# Reshaping a nanobody against a DUF2853 protein

The target is a small DUF2853 domain-containing protein. The site is mostly helical, with hydrophobic side chains set among lysines and arginines.

Target sequence: MTDYLADVKKYDAAADEAVVGKIVKHLGIALRNRDSSLVSASDPEELARVKASWCGKKLGVTDDSADKAIATVAKAMAADRSKSRVTFYYLVAKELGKLQSL

Starting nanobody: EVQLLESGGGEVQPGGSLRLSCAASGFTIDYYYMSWYRQAPGKQREWVSTIDLFGNTYYAESVKGRFTISRDNAKNTLYLQMSSLRAEDTAVYYCAKAASSTELGDLSDVDYWGQGTLVTVKP

Predicted complex (target, then binder):
Amino acid sequence: MTDYLADVKKYDAAADEAVVGKIVKHLGIALRNRDSSLVSASDPEELARVKASWCGKKLGVTDDSADKAIATVAKAMAADRSKSRVTFYYLVAKELGKLQSL
Amino acid sequence: EVQLLESGGGEVQPGGSLRLSCAASGFTIDYYYMSWYRQAPGKQREWVSTIDLFGNTYYAESVKGRFTISRDNAKNTLYLQMSSLRAEDTAVYYCAKAASSTELGDLSDVDYWGQGTLVTVKP
């Protein structure tokens, strides 16, 4: 069983279990697939998906602040060779000030 | 306004094929869980297939190997290719949209339903 909260807490020790749980629910059964559970930050199509779907449709952010947040998070997670999608999405939402919107 | 409009149903002989379409408006289908369900007369609506946010596909055991779910994001359209059809596949087929899906086939996850399209497999 993947411990999503523990992974998020490596980057934000104050992460709220309820907020992480909402992200896990949003991603749903796709998390059972390894490729869908990870983010390849070097793949422009992957980052475009994060911007369009997570930032735009879910968080309501469509401008270049989304691009900046994604780049910041990709850099923050650079040492993690297997970047958890839950953690990536959490940190992008945090960077955009949208954790409470979840 | 979210709308889901199914088409492509009809009568077919056993062993035949049909392709169902679900034209979506009011949202972009690749950002959501999209599913097909079916309901035979007098029976509960049952799950058939789902395509998730990332394009992974899932099938009910009764249709595995015979049905293929797909989508065309440019046309905002969901498809169900049905082959090797059997009498027990006779049902009204519904397109469904969900924002989340923690269990396949959970009707309570569905946000919007289409009107349905009838598939009849002749005896």
């Amino acid at each position: 069983m993947t411990d999503y909260l523990a992974d998020v807490k490596k980057y934000d020790a104050a992460a709220d279990e309820a907020v992480v749980g909402k992200i896990v629910k949003h991603l749903g059964i796709a998390l059972r697939n390894r490729d869908s559970s990870l983010v390849s930050a070097s793949d422009p199509e992957e980052l475009a998906r994060v911007k369009a779907s997570w930032c735009g449709k879910k968080l309501g952010v469509t401008d270049d602040s989304a691009d900046k947040a994604i780049a910041t998070v990709a850099k923050a997670m650079a040492a993690d060779r297997s970047k958890s999608r839950v953690t990536f999405y959490y940190l992008v939402a945090k960077e955009l000030g949208k954790l409470q919107s979840l | 306004e979210v709308q889901l409009l199914e088409s492509g149903g009809g009568e077919v002989q056993p062993g035949g094929s049909l392709r169902l379409s679900c034209a979506a408006s009011g949202f972009t289908i690749d950002y959501y869980y999209m599913s097909w369900y079916r309901q035979a007369p007098g029976k509960q609506r049952e799950w058939v297939s789902t395509i998730d946010l990332f394009g992974n596909t899932y099938y009910a055991e009764s249709v595995k190997g015979r049905f293929t779910i797909s989508r065309d994001n440019a046309k905002n359209t969901l498809y169900l290719q049905m082959s090797s059809l059997r009498a027990e596949d006779t049902a009204v087929y519904y397109c469904a949209k969900a924002a989340s899906s923690t269990e396949l086939g959970d009707l309570s996850d569905v946000d919007y339903w289409g009107q349905g399209t009838l598939v009849t497999v002749k005896p």

Every structure and outcome here is a computed prediction, not a laboratory measurement. Residues are numbered sequentially along each chain, not by an antibody scheme. Each candidate is built on the best design so far and compared with it.

## L104->I

Q: The binder's L104, in CDR3, rests against target I29. Does L104->I do anything to binding at all?

A: Yes, it greatly weakens predicted binding, so leucine stays. No reliable pose emerges, but branching closer to the backbone may spoil the fit against I29.

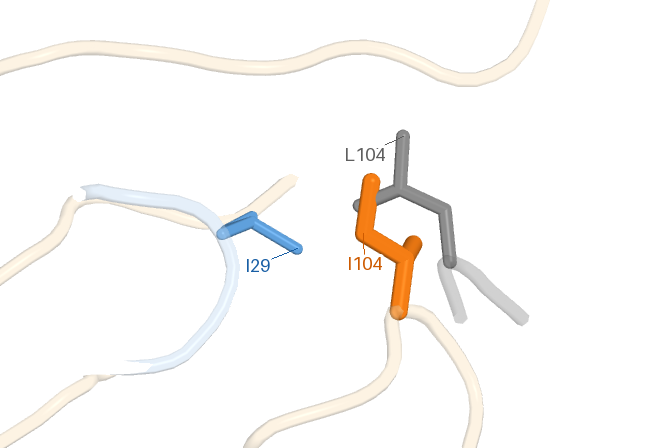
L104->I beside target I29, with the old side chain gray, the new one orange and the target blue. The close-ups each come from a single predicted structure, whose polar contacts are dashed; the description keeps to bonds found in a majority of the models.

## Y33->F

Q: In CDR1, Y33 touches target I29 and hydrogen-bonds to the target backbone at L27 and I29. Would Y33->F be worth keeping?

A: Yes, predicted binding improves, and the mutation carries forward. F33 gives up the hydrogen bonds but still meets I29. Perhaps those bonds do not repay the cost of stripping water from the hydroxyl.

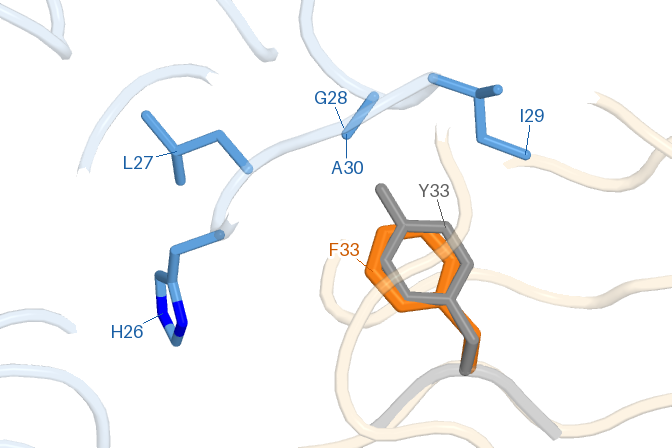
Y33->F beside target residues H26 through A30.

## T50->I + F54->E

Q: In CDR2, T50 grazes target I29, while F54 nestles among target L27, A30, S36, R49 and R85. Is T50->I + F54->E a stronger binder?

A: No, it is predicted to be far weaker and is dropped. It has no dependable pose. Replacing a well-surrounded ring with a charge is a plausible cause, though the mutations are not tested separately.

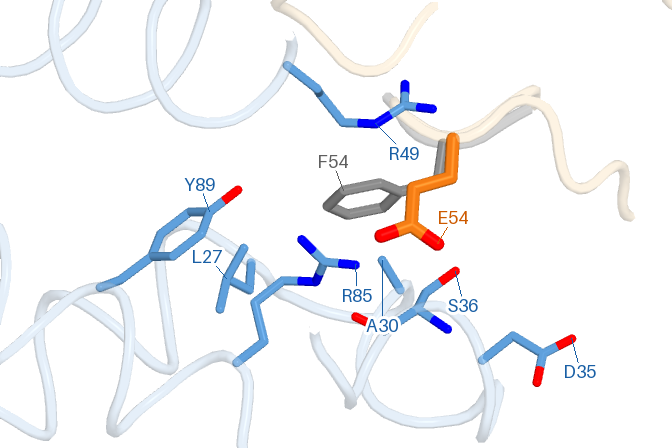
F54->E laid onto the earlier design's pose, near target L27, A30, S36, R49 and R85.

## A99->E

Q: A99, in CDR3, only brushes target H26. Could A99->E weaken the interaction?

A: Unlikely; it is expected to strengthen it, and E99 joins the best design so far. The glutamate forms a salt bridge with target K58, which probably gives a nearly idle position useful work.

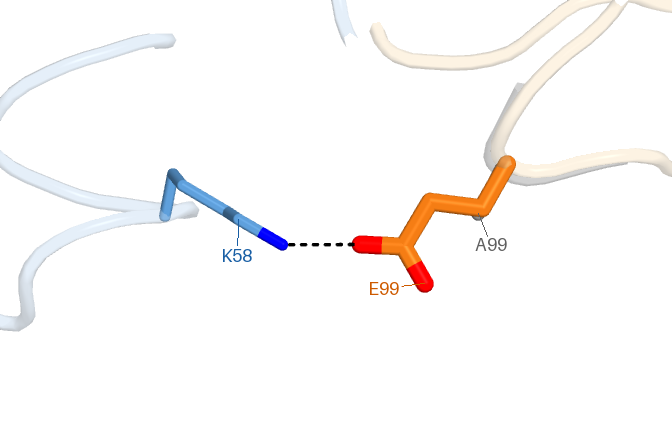
A99->E beside target K58.

## Y31->D

Q: Y31, in CDR1, lies against target A52, S53 and K57. Is the Y31->D candidate going to bind worse?

A: No, about equally in the prediction, and tyrosine stays. Aspartate touches only K57, where attraction to the positive charge may offset the lost packing.

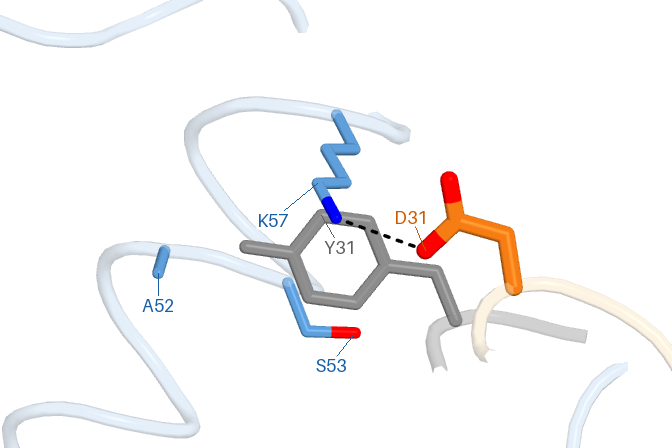
Y31->D beside target A52, S53 and K57.

## N56->D + Y58->S

Q: In CDR2, N56 touches target N33 and hydrogen-bonds to target S36, while Y58 leans on target I29 and hydrogen-bonds to N33. Does N56->D + Y58->S affect binding?

A: Yes, modelled binding falls sharply, and neither is kept. Without a trustworthy pose, the cause is uncertain. Losing the ring, swapping a hydrogen-bond donor for a charge, or both could be responsible.

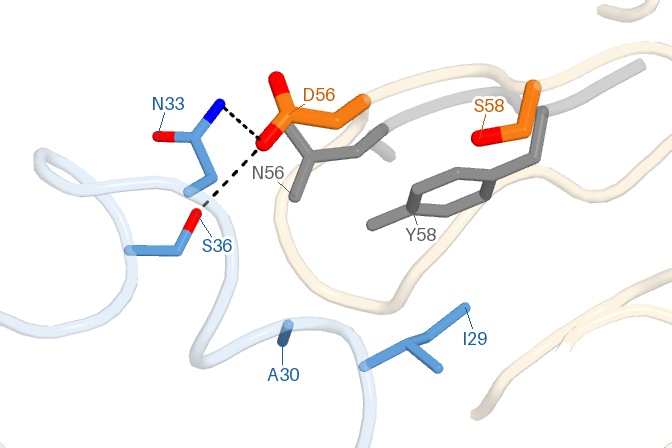
N56->D + Y58->S near target I29, A30, N33 and S36.

## Y58->K

Q: Y58->K alone replaces the binder ring that meets target I29 and N33. If adopted, would it be worth keeping?

A: No, predicted binding declines steeply. The lysine finds no lasting contact with the target, suggesting that a flexible, charged chain is a poor substitute for a broad ring.

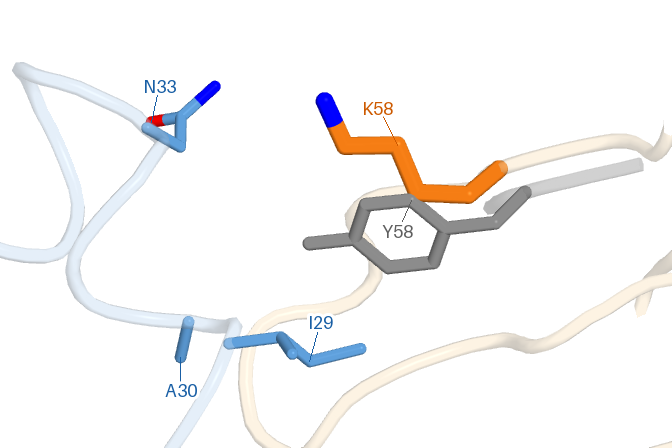
Y58->K near target I29, A30 and N33.

## F54->L + N56->Y

Q: Binder F54 sits among target L27, A30, S36, R49 and R85, and binder N56 meets target N33 and S36. Does F54->L + N56->Y make a stronger binder?

A: No, a much weaker one by prediction, so it is set aside. L54 reaches only S36 and R85. Y56 touches target N33, D35 and S36 but lacks the hydrogen bond, and binder S100 slips off target K25. Either mutation could account for the decline.

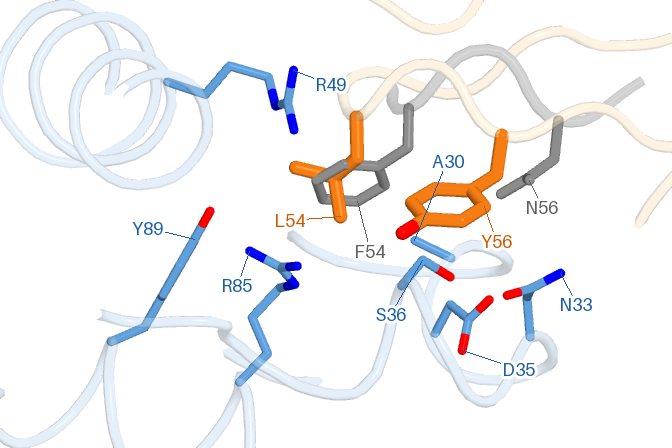
F54->L + N56->Y near target N33, D35, S36, R49 and R85.

## Y58->V

Q: Binder Y58 offers packing to target I29 and a hydrogen bond to target N33. Could Y58->V weaken the interaction?

A: Yes, the expected loss is large, and tyrosine stays. Valine still touches I29 but cannot make the hydrogen bond. Neighbouring contacts shift too: binder F33 moves from I29 to target L27, which binder F54 no longer reaches. Being hydrophobic is apparently not enough here.

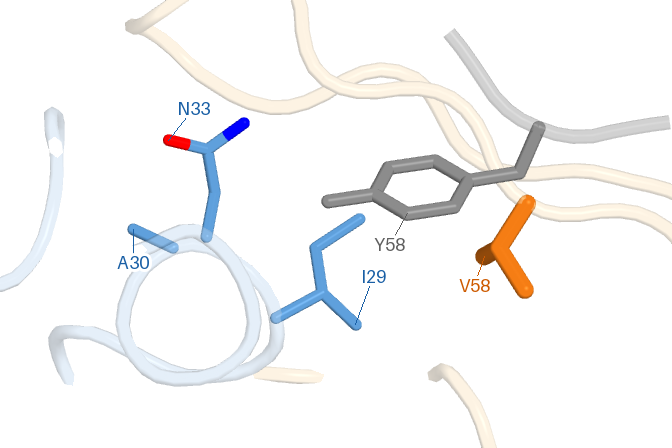
Y58->V near target I29, A30 and N33.

## D52->E + F54->R

Q: In CDR2, D52 rests on target A30, which F54 also touches along with target L27, S36, R49 and R85. Is D52->E + F54->R going to bind worse?

A: Yes, far worse as modelled, and the pair is dropped. E52 hydrogen-bonds to S36 but sits near the target's negative D35. R54 forms a salt bridge with target E46 but crowds the positive R49 and R85. Repulsion may outweigh the new bonds, and binder Y31 and N56 also lose contacts.

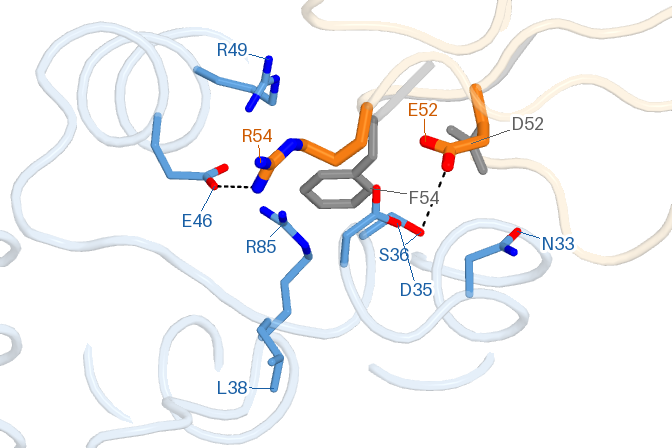
D52->E + F54->R near target D35, S36, E46, R49 and R85, with the old binder laid onto the new pose.

## Y58->W + S101->K

Q: Binder Y58 meets target I29 and N33, while S101 in CDR3 shares a backbone-to-backbone hydrogen bond with I29. Does Y58->W + S101->K do anything to binding?

A: Yes, it strengthens predicted binding, and both mutations carry forward. W58 lies against target I29 and R32. K101 keeps the backbone bond and adds packing against I29. Fuller coverage of that isoleucine may explain the gain, though neither mutation can take the credit alone.

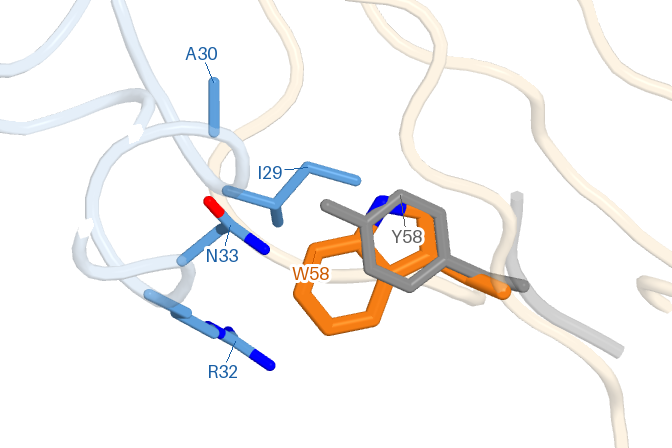
Y58->W near target I29, A30, R32 and N33.

## T28->S + F54->W

Q: T28, in CDR1, has no consistent target contact, while binder F54 touches target L27, A30, S36, R49 and R85. Would T28->S + F54->W be worth keeping?

A: No, computed binding drops heavily. S28 stays disengaged, and W54 keeps the old ring's partners. However, binder D52 leaves A30, binder L53 loses its backbone hydrogen bond to R49, and binder W58 leaves target R32. The bulkier ring may displace CDR2, although its effect is not isolated.

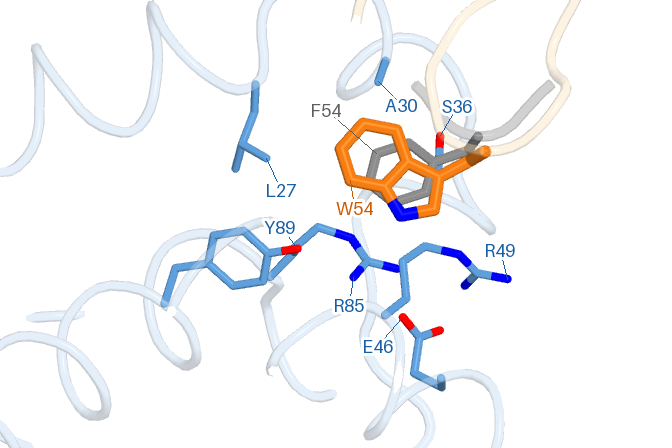
F54->W among target L27, A30, S36, R49 and R85.

## F33->S

Q: The binder's F33 presses against target I29. Is the F33->S candidate a stronger binder?

A: No, it is expected to be far weaker, so phenylalanine stays. Serine makes no stable target contact, and binder S100 loses its hold on target K25. Together with Y33->F, this suggests that the ring is what matters here.

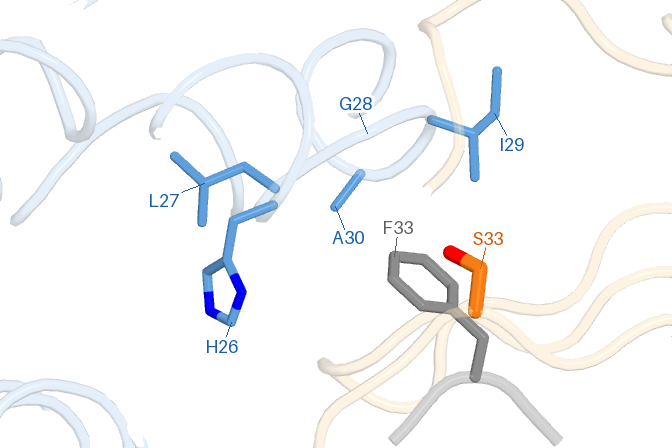
F33->S beside target residues H26 through A30.

## Y31->D, alongside W58 and K101

Q: In the best design so far, binder Y31 touches target S53 and K57. Could Y31->D weaken the interaction in this setting?

A: Unlikely; predicted binding stays similar, and tyrosine is again retained. D31 now forms a salt bridge with K57 but leaves S53, while binder S100 loses a hydrogen bond to the backbone of target K25. The gains and losses may simply cancel.

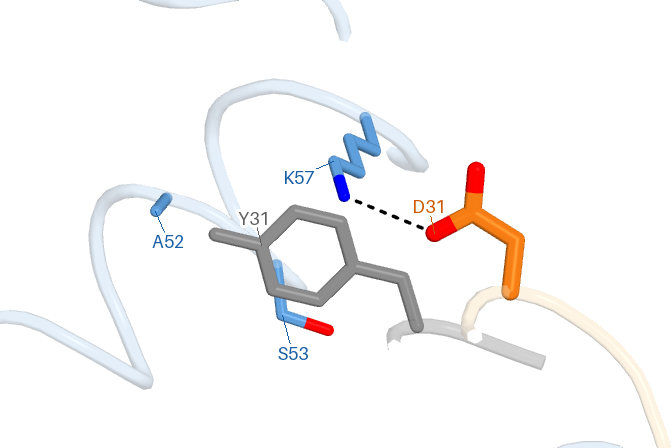
Y31->D near target A52, S53 and K57.

## K101->D

Q: Binder K101 holds target I29 through both packing and a backbone hydrogen bond. Is K101->D going to bind worse?

A: Yes, much worse by prediction, so lysine stays. Aspartate keeps the backbone bond but loses the packing, and binder S100 loses its hydrogen bond to target K25. The earlier serine also lacks that packing, so placing a carboxylate beside hydrophobic I29 may carry a cost of its own.

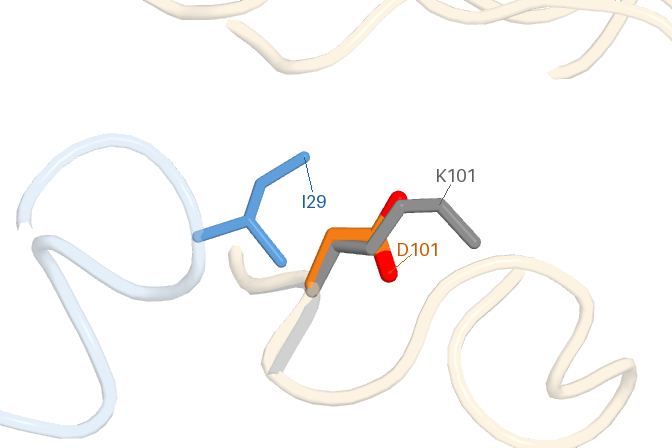
K101->D beside target I29.

## D52->G

Q: The binder's D52 sits against target A30. Does D52->G change binding at all?

A: Yes, modelled binding weakens greatly, and aspartate stays. Glycine holds no contact with the target, binder N56 loses a hydrogen bond to target N33, and binder W58 parts from target R32. The aspartate may help hold CDR2 in shape, which flexible glycine would do poorly.

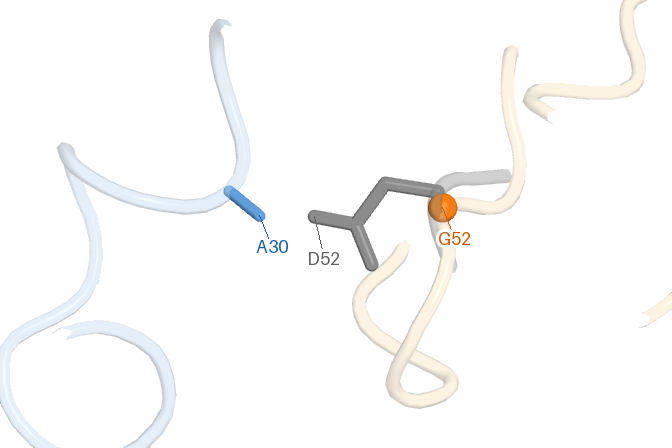
D52->G beside target A30.

## Y31->L + F54->W

Q: Binder Y31 meets target S53 and K57, and binder F54 meets target L27, A30, S36, R49 and R85. Is Y31->L + F54->W a stronger binder?

A: No, it is predicted to be weaker and is not kept. L31 touches target A52 and S53, and its backbone hydrogen-bonds to K57. W54 retains its neighbours, but binder D52, L53 and W58 lose the same contacts as with T28->S + F54->W. That repetition points to the tryptophan without proving it responsible.

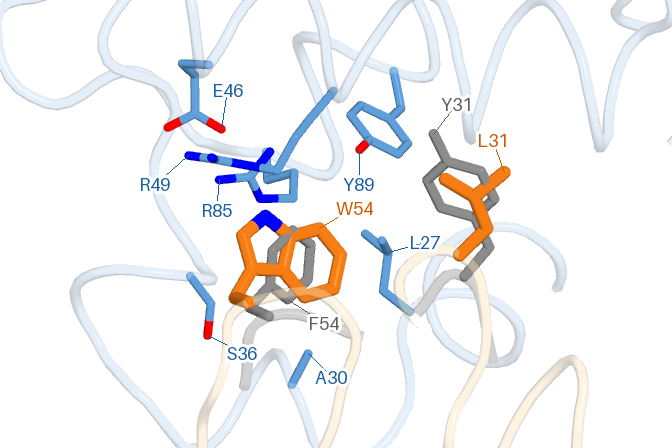
Y31->L + F54->W, with target L27, A30, S36, R49 and R85.

## What this target wants from a binder

The best design overall carries Y33->F + Y58->W + A99->E + S101->K. It is predicted to bind far better than the start, with a confidently modelled interface.

Final sequence: EVQLLESGGGEVQPGGSLRLSCAASGFTIDYYFMSWYRQAPGKQREWVSTIDLFGNTWYAESVKGRFTISRDNAKNTLYLQMSSLRAEDTAVYYCAKAESKTELGDLSDVDYWGQGTLVTVKP

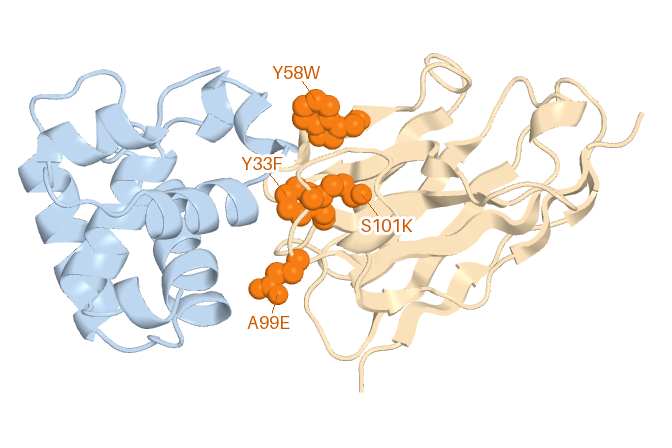
The whole final complex, with the target pale blue, the binder pale orange and side chains that differ from the start as orange spheres.

The predictions favor surrounding target I29 with nonpolar surface. On the binder, that means phenylalanine at 33, a large aromatic at 58, leucine at 104 and, alongside W58, lysine's long chain at 101. They also favor phenylalanine at 54, lodged among target L27, A30, S36, R49 and R85. Every candidate replacing it fares worse, though each carries a second mutation.

Polar contacts complete the modelled interface. Binder E99 and E103 form salt bridges with target K58 and R32 respectively, binder S100 and T102 hold target K25, and binder N56 hydrogen-bonds to target N33 and S36. Binder D52 appears to support CDR2, while position 31 accepts tyrosine or aspartate about equally.

The predictions disfavor removing the binder's rings at 33 or 58, and placing isoleucine at 104, aspartate at 101 or glycine at 52. More tentatively, they warn against resizing or charging position 54, or setting like charges beside target D35, R49 and R85.